# Tuning a minibinder against a Flavobacterium DUF4286 protein

Target, a DUF4286 domain-containing protein from Flavobacterium: MIIYNVTINITEEIHDAWLLWMNNQHIPEVMATGKFLSARLVRVHVDQPMDTIVFAAQYVCKDKATLEQYYLEDAPKMRQKGLELWGDQALYFRTELEVISEF

Starting minibinder, 93 residues: MKLLERLEFMLRLMVENRSPKQTLDMNLGDGSKVEVILIRDAEKGEAELTITIDDDEMTMTVKDSNNDDVIEEVAREFLEFIREVREAKRRRR

Computed backbone of the complex, before any changes:
Amino acid sequence: MIIYNVTINITEEIHDAWLLWMNNQHIPEVMATGKFLSARLVRVHVDQPMDTIVFAAQYVCKDKATLEQYYLEDAPKMRQKGLELWGDQALYFRTELEVISEF
Amino acid sequence: MKLLERLEFMLRLMVENRSPKQTLDMNLGDGSKVEVILIRDAEKGEAELTITIDDDEMTMTVKDSNNDDVIEEVAREFLEFIREVREAKRRRR
Repeated sequence: MIIYNVTINITEEIHDAWLLWMNNQHIPEVMATGKFLSARLVRVHVDQPMDTIVFAAQYVCKDKATLEQYYLEDAPKMRQKGLELWGDQALYFRTELEVISEF
Repeated sequence: MKLLERLEFMLRLMVENRSPKQTLDMNLGDGSKVEVILIRDAEKGEAELTITIDDDEMTMTVKDSNNDDVIEEVAREFLEFIREVREAKRRRR
């Protein structure tokens, strides 16, 4: 089981609009691809200046092969939508996490 | 917060995440796509960072550490590269 983890830095200016877009449009569209079992959006608390805002969107995927299909079939469109709306006010850092244990 | 400071923060996250390959991407306000790829060489103790803006790219190799001065230098060089590419595009118009 793989977690597709997207860490996002955003500006204060777009914060409220970006959250509404993530919750009401973007995450639902990613889930609608059928490649992810679940998703969560979390705030990342950082020891940084007060205007530093960081979130992580974590999408649970059954295996790496399915995640590679998402990269091939869906990711370009999903990434393009966010980039068009937010420009340089949103920076995206992507990692893949393998679930070793759950309790 | 200025783009330089935000880029430094995200690069710090990349360096602190010890995965052998990592990707950061963003879009500039003019629609240009920016991608940073980090690849680690464990034998040399080095990290290679490549920034790509559309078809233009720059690569830096640094000691694989979370040293603040190294992270700040990389961010400064990448921001200057972004500025140079954007100016070159403006001149062609």

The site spans several target strands and the neighbouring helix and loops. The binder's first helix lies across target Asn9, Leu91 and Phe93, while its first strand pairs with the backbone of target Tyr92 and Arg94. All structures and binding effects here are computed, and only experiments could confirm them.

Each mutant is made from, and compared with, the incumbent, meaning the best design so far.

## 1. F9N and L28Y

Binder Phe9, in the first helix, rests against target Val46, Gln48 and Val54; strand residue Leu28 grazes target Asp88. How is binding affected by F9N with L28Y?

Prediction: It isn't, really, and the incumbent stays. The binder's new Asn9 leaves the valines but hydrogen-bonds to target Gln48, which may compensate. Tyr28 remains peripheral.

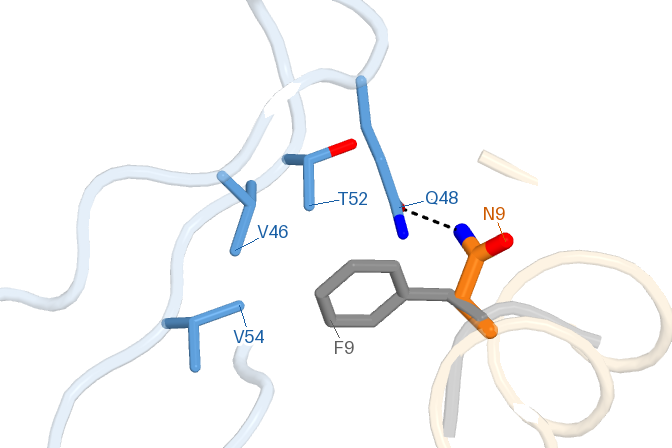
F9N, with the old side chain gray, the new one orange, and target Val46, Gln48, Thr52 and Val54 blue. In every panel, a dashed line is a polar contact in that particular model; the text counts only contacts that most of the models share.

## 2. L13Q and G29D

Binder helix residue Leu13 packs against target Phe93, and loop residue Gly29 brushes target Asp88. How do L13Q and G29D affect the thermodynamic favourability of binding?

Prediction: It goes down. The mutant has no reliable pose. Polar glutamine may suit the aromatic ring poorly, or the added aspartate may repel target Asp88.

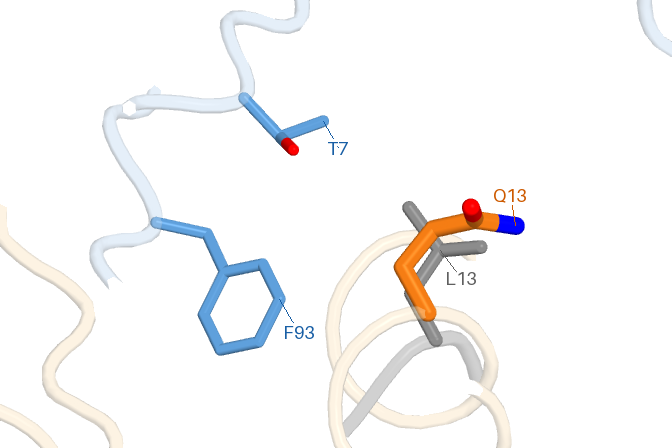
L13Q beside target Thr7 and Phe93.

## 3. T23V and M26F

On the binder's first strand, Thr23 pairs with the backbone of target Arg94, and Met26 contacts target Asp88 and Leu91. If the incumbent acquires T23V and M26F, which way does binding move?

Prediction: Upward, most likely, and both swaps are kept. Those contacts persist, and binder Leu3 now reaches target Leu91. Valine favours strands and phenylalanine may fill the space better, but their effects cannot be separated.

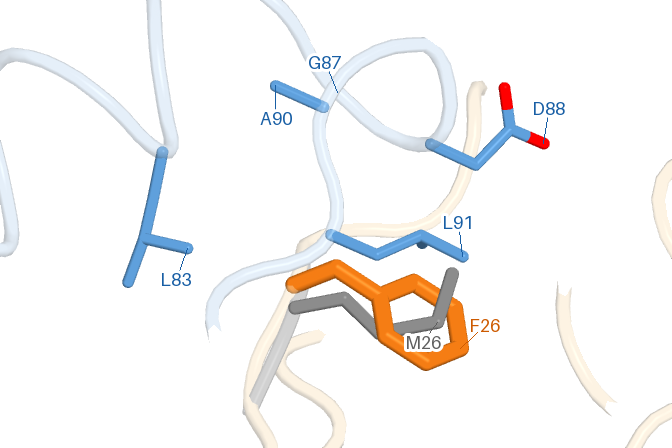
M26F among target Leu83, Asp88 and Leu91.

## 4. R6G

Binder helix residue Arg6 hydrogen-bonds to target Asn9 and the backbones of Asp88 and Gln89, and lies against Thr11 and Leu91. Would R6G disrupt binding?

Prediction: Yes, binding weakens. Gly6 has only a backbone hydrogen bond to target Asn9, and binder Glu5 sits near the like-charged target Asp51. Losing the arginine's network is the probable cause.

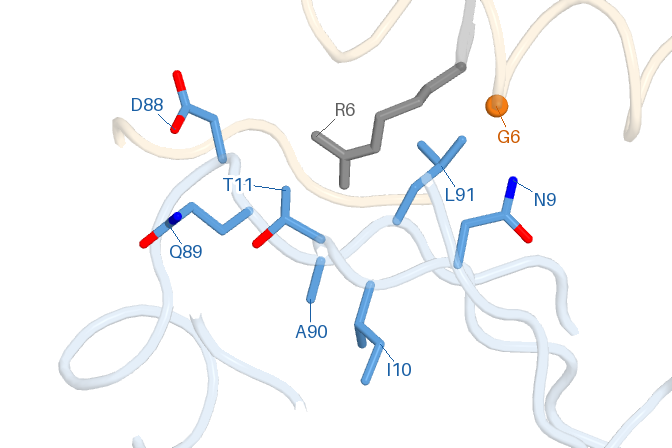
R6G with target Asn9, Thr11, Asp88, Gln89 and Leu91.

## 5. M1S

Met1, at the binder's N-terminus, touches target Pro49 and Thr52. Does M1S improve, impair or maintain binding?

Prediction: It likely improves binding, and this mutant becomes the incumbent. Ser1 makes no lasting target contact, while binder Phe9 gains packing against target Gln48. A smaller terminal residue may let the helix settle better.

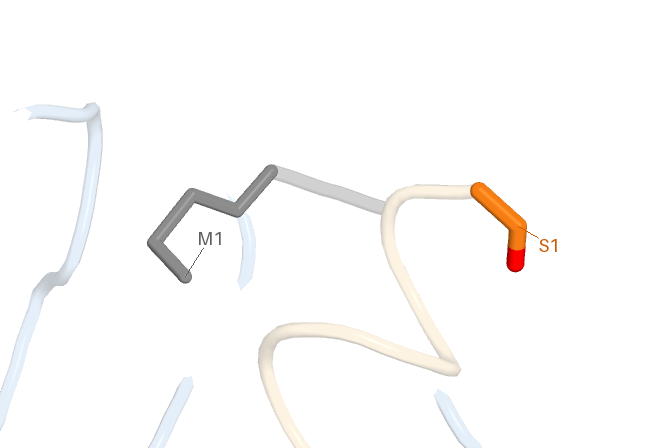
M1S, with the old binder laid onto the new pose and no target residue near enough to draw.

## 6. V23A and F26Y

Binder Val23 pairs with the backbone of target Arg94, and Phe26 sits against target Asp88 and Leu91. Is binding preserved, improved or reduced following V23A and F26Y?

Prediction: Greatly reduced. No dependable pose emerges. Alanine may loosen the strand, or tyrosine's hydroxyl may fit badly where the ring packs.

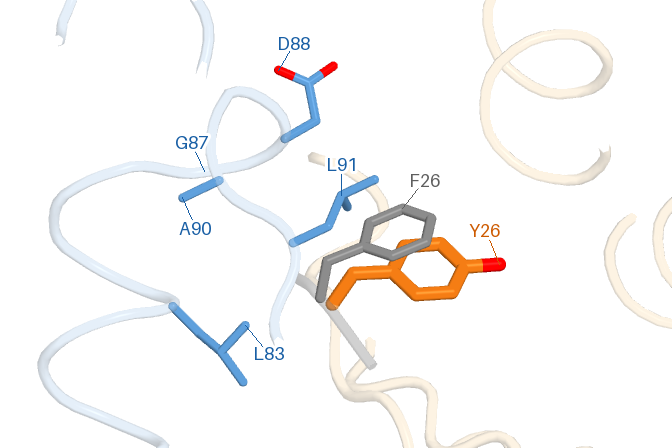
F26Y near target Leu83, Asp88 and Leu91.

## 7. L4E and D25E

Binder helix residue Leu4 has no stable target contact. Strand residue Asp25 pairs with target Tyr92's backbone and forms a salt bridge with Arg94. How is binding affected by L4E with D25E?

Prediction: Positively, and both swaps carry forward. Glu25 keeps those bonds and, probably through its extra length, also bridges to target Arg79 and touches Leu83. Glu4 stays off the target, though either swap could supply the gain.

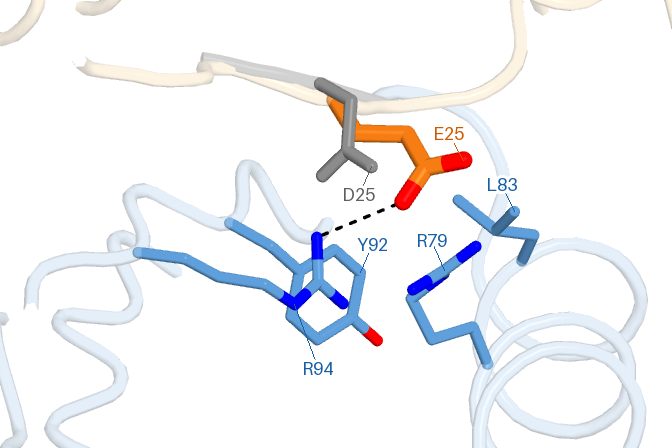
D25E with target Arg79, Leu83, Tyr92 and Arg94.

## 8. L7I and L13V

In the binder's helix, Leu7 meets target Leu91 and Leu13 meets target Phe93. What happens to the favourability of binding with L7I and L13V?

Prediction: It goes down. Val13 keeps its contact, but Ile7 hardly reaches Leu91, and binder Glu25 loses target Arg79. Beta-branched side chains suit helices less well than leucine and may shift the packing.

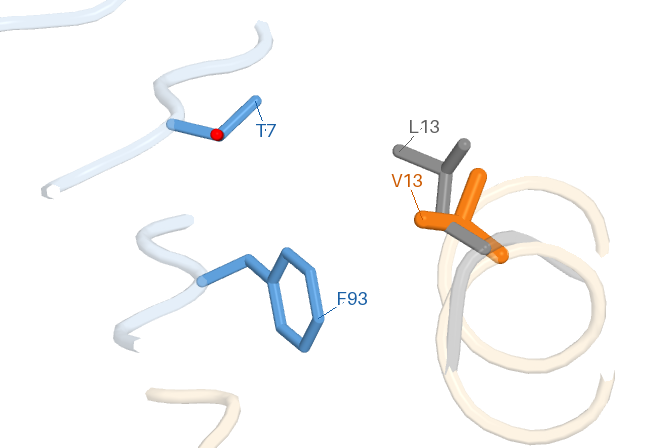
L13V beside target Thr7 and Phe93.

## 9. M14F and N17L

Binder Met14, in the helix, and Asn17, in the following loop, both lean on target Phe93. If the incumbent acquires M14F and N17L, where does binding go?

Prediction: Sharply downward, most likely. The mutant cannot be placed with confidence. A rigid ring replacing flexible methionine may crowd Phe93, or the loop may need its polar asparagine.

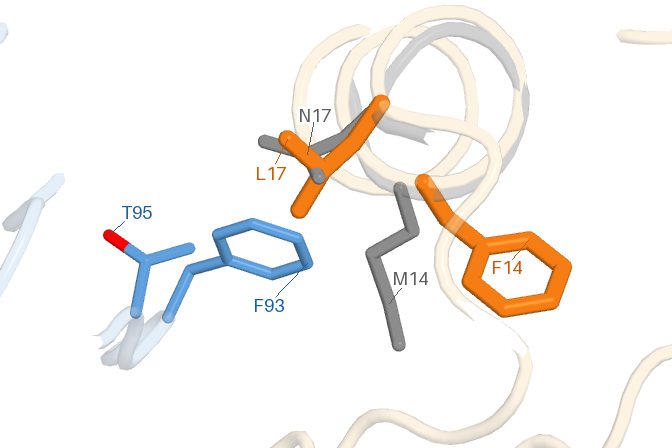
M14F and N17L near target Phe93 and Thr95.

## 10. R6K

Binder Arg6 links target Asn9 to the loop carrying Asp88 and Gln89. Would R6K disrupt binding?

Prediction: Yes, severely. The pose becomes uncertain. Lysine keeps the positive charge, so the position probably depends on arginine's reach and its flat guanidinium group, which donates hydrogen bonds in several directions.

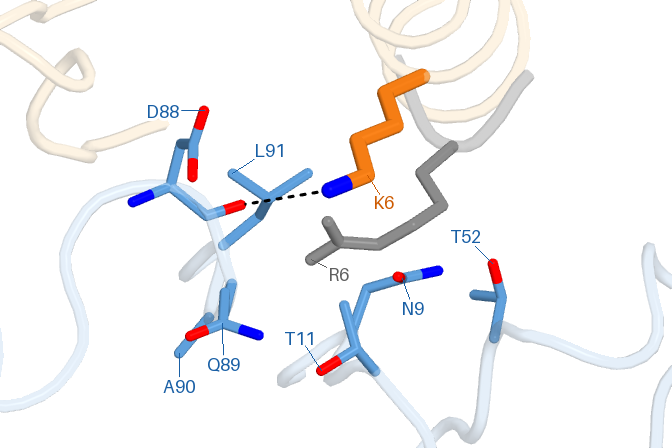
R6K among target Asn9, Thr11, Asp88 and Gln89.

## 11. R6K and M10L

Binder Arg6 bonds to target Asn9, Asp88 and Gln89; one helical turn along, Met10 covers target Asn9, Leu91 and Phe93. Does R6K with M10L improve, impair or maintain binding?

Prediction: It likely impairs binding greatly, with no trustworthy pose. R6K alone could account for this. Leucine offers no rescue, and its own effect is unknown.

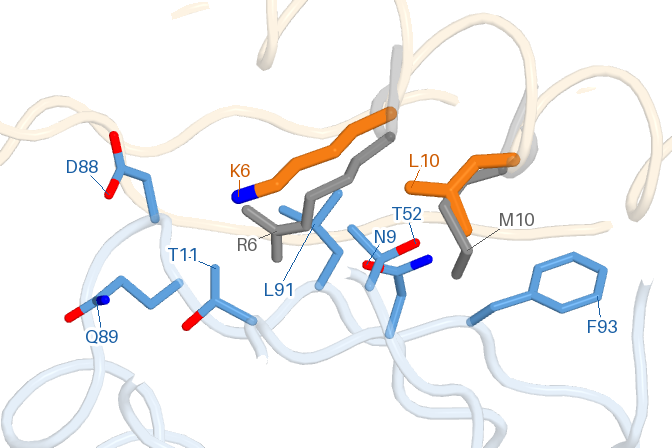
R6K and M10L with target Asn9, Leu91 and Phe93.

## 12. L24V and E25V

Binder strand residue Leu24 contacts target Leu91 and Phe93, while Glu25 bridges target Arg79 and Arg94. Is binding preserved, improved or reduced following L24V and E25V?

Prediction: Much reduced. The new contacts are uncertain, but valine cannot form salt bridges at position 25, and it may leave a packing gap at position 24.

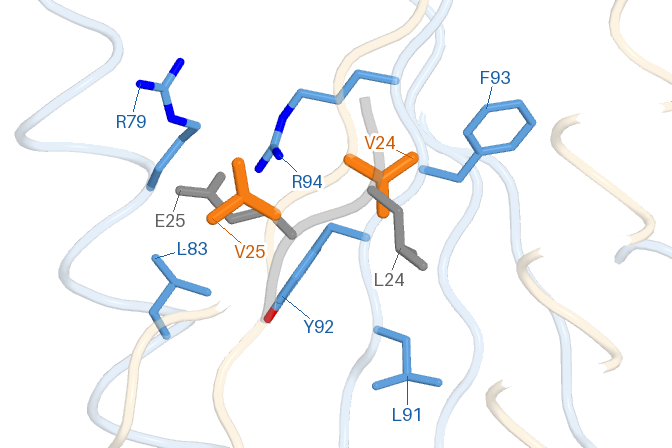
L24V and E25V laid onto the earlier design's pose, with target Arg79, Leu91, Phe93 and Arg94.

## 13. L3N and L7T

Early in the binder's helix, Leu3 rests on target Asp88 and Leu7 on target Leu91. How is binding affected by L3N with L7T?

Prediction: Very negatively. Asn3 hydrogen-bonds to Asp88, but Thr7 only skims Leu91. Binder Phe26 and Asn27 lose contacts with Asp88, and Glu25 loses target Arg79. These polar replacements may unsettle the hydrophobic packing that positions helix and strand together.

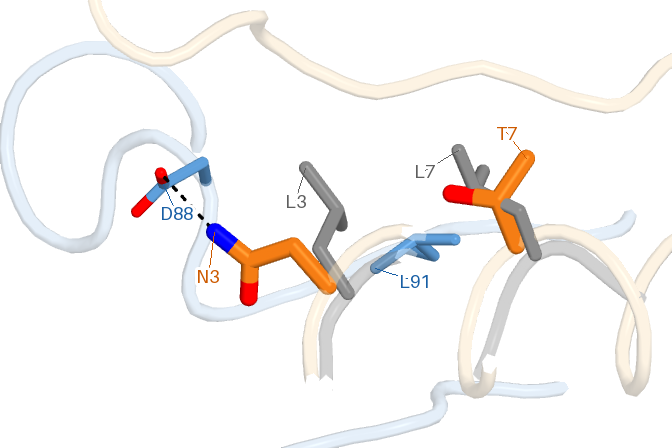
L3N and L7T beside target Asp88 and Leu91.

## 14. R18G and E25D

Binder loop residue Arg18 has no persistent target contact, whereas Glu25 pairs with target Arg79 and Arg94. How do R18G and E25D affect the favourability of binding?

Prediction: It is essentially unaffected, so the incumbent stays. Asp25 retains target Tyr92 and Arg94 but lets go of Arg79 and Leu83. Those contacts may be dispensable, or new packing by binder Leu3, Met10 and Leu24 may compensate.

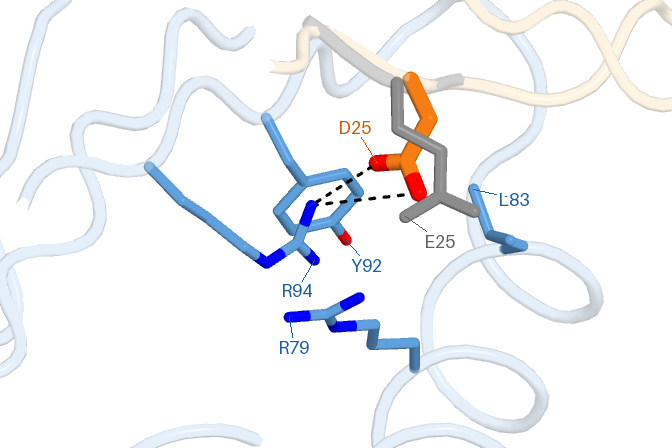
E25D with target Arg79, Leu83, Tyr92 and Arg94.

## 15. F26I and L28V

Binder Phe26 lies against target Asp88 and Leu91, and Leu28 lightly touches target Gly87 and Asp88. If the incumbent acquires F26I and L28V, which way does binding move?

Prediction: Far downward, most likely. Ile26 keeps only Leu91, Val28 stays marginal, and binder Glu25 loses its bridge to target Arg79. Isoleucine may fill the ring's space poorly, though Val28 could contribute.

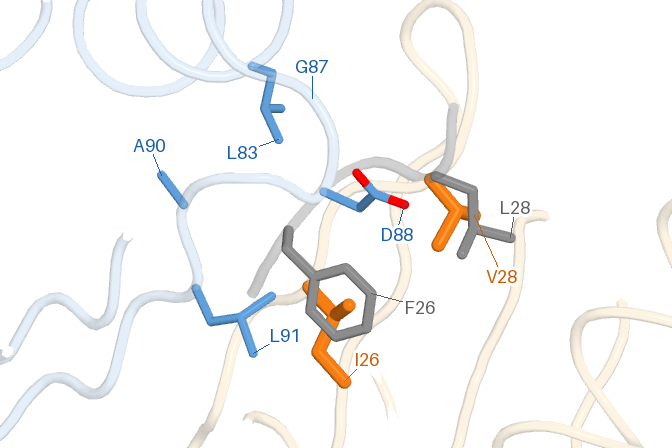
F26I and L28V near target Gly87, Asp88 and Leu91.

## 16. R6Q and L13I

Binder Arg6 hydrogen-bonds to target Asn9, Asp88 and Gln89, and Leu13 contacts target Phe93. Would R6Q with L13I disrupt binding?

Prediction: Yes, badly, and no convincing pose is found. Shorter, neutral glutamine probably cannot reproduce arginine's network, and isoleucine may add a cost in the helix.

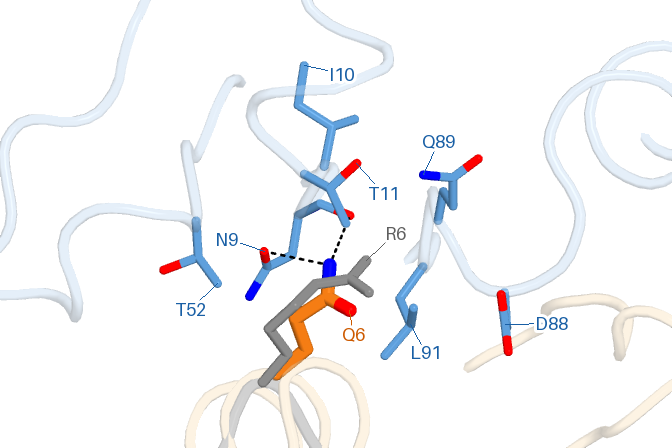
R6Q among target Asn9, Thr11, Asp88 and Gln89.

## 17. N17A and N27K

Binder Asn17 touches target Phe93. Strand residue Asn27 packs against target Leu83 and Gly87 and bonds to the backbones of Leu83 and Asp88. Do N17A and N27K improve, impair or maintain binding?

Prediction: They likely impair it greatly. Ala17 and Lys27 keep these contacts except the hydrogen bond to Leu83. Losing that bond without a replacement may matter, but the contacts do not fully explain so large a drop.

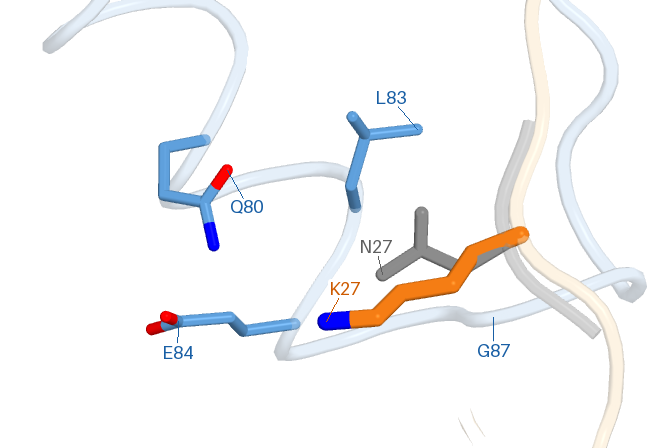
N27K with target Gln80, Leu83, Glu84 and Gly87.

## 18. N27R and K33T

Binder Asn27 bonds to the backbones of target Leu83 and Asp88, and Lys33, on the binder's second strand, just reaches Leu83. Is binding preserved, improved or reduced following N27R and K33T?

Prediction: Improved, and both swaps join the incumbent. Arg27 gives up the Leu83 hydrogen bond but forms one with target Gln80, keeping its packing and backbone pairing. Binder Gln22 gains target Thr95, Phe26 loses target Asp88, and Thr33 stays peripheral. The Gln80 bond may help, although neither swap is tested alone.

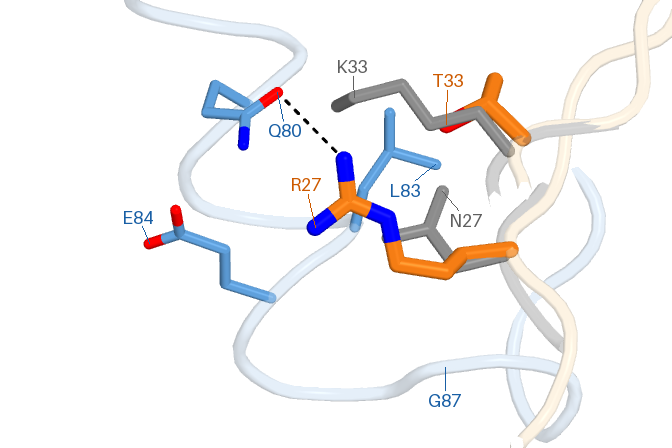
N27R and K33T with target Gln80, Leu83, Glu84 and Gly87.

## 19. L28R

In the incumbent, binder strand residue Leu28 makes no consistent target contact. How is binding affected by L28R?

Prediction: Very negatively. Arg28 also stays off the target, and binder Phe26 regains target Asp88, so the contacts do not explain the result. The charge may disturb the binder's own fold.

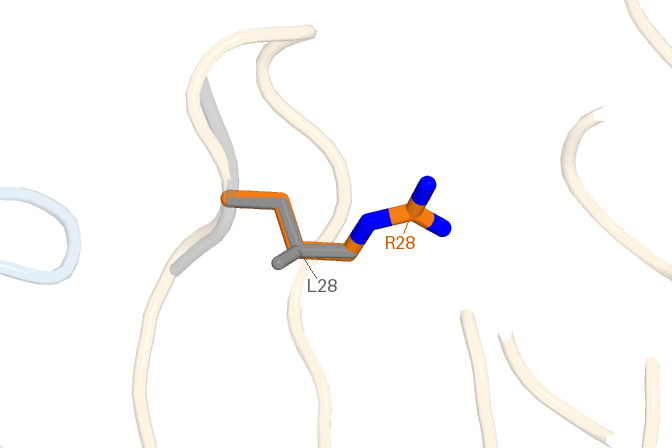
L28R, with no target residue close enough to draw.

## The resulting design and its lessons

The best design overall is mutant 18: SKLEERLEFMLRLMVENRSPKQVLEFRLGDGSTVEVILIRDAEKGEAELTITIDDDEMTMTVKDSNNDDVIEEVAREFLEFIREVREAKRRRR

It carries M1S, L4E, T23V, D25E, M26F, N27R and K33T. Its interface is modelled with confidence, and its predicted binding is far better than the starting design's.

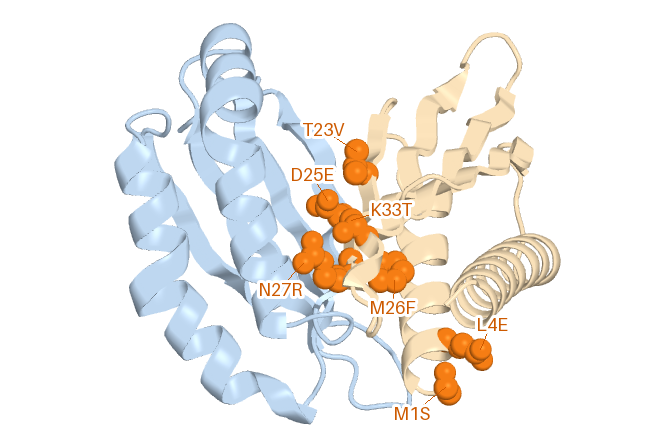
The final complex, with the target pale blue, the binder pale orange and side chains that differ from the start as orange spheres.

On the binder's helix, the predictions favour arginine at position 6, hydrogen-bonding to target Asn9 and the backbones of Asp88 and Gln89. Around it, they favour keeping binder Leu3, Leu7, Met10, Leu13 and Met14, a hydrophobic face over and around target Leu91 and Phe93. Serine is preferred to methionine at the N-terminus.

On the binder's strand, they favour backbone pairing with target Asp88, Tyr92 and Arg94, with valine at 23, an acidic residue at 25 facing target Arg94, phenylalanine at 26 against target Leu91, and arginine at 27 reaching target Gln80. Most of this evidence comes from paired swaps.

The predictions argue against replacing binder Arg6, even with lysine, and against putting arginine at 28. With less certainty about the individual swap, they also disfavour polar or beta-branched replacements for the helix's contacting leucines, removing the charge at 25, and tyrosine or isoleucine at 26.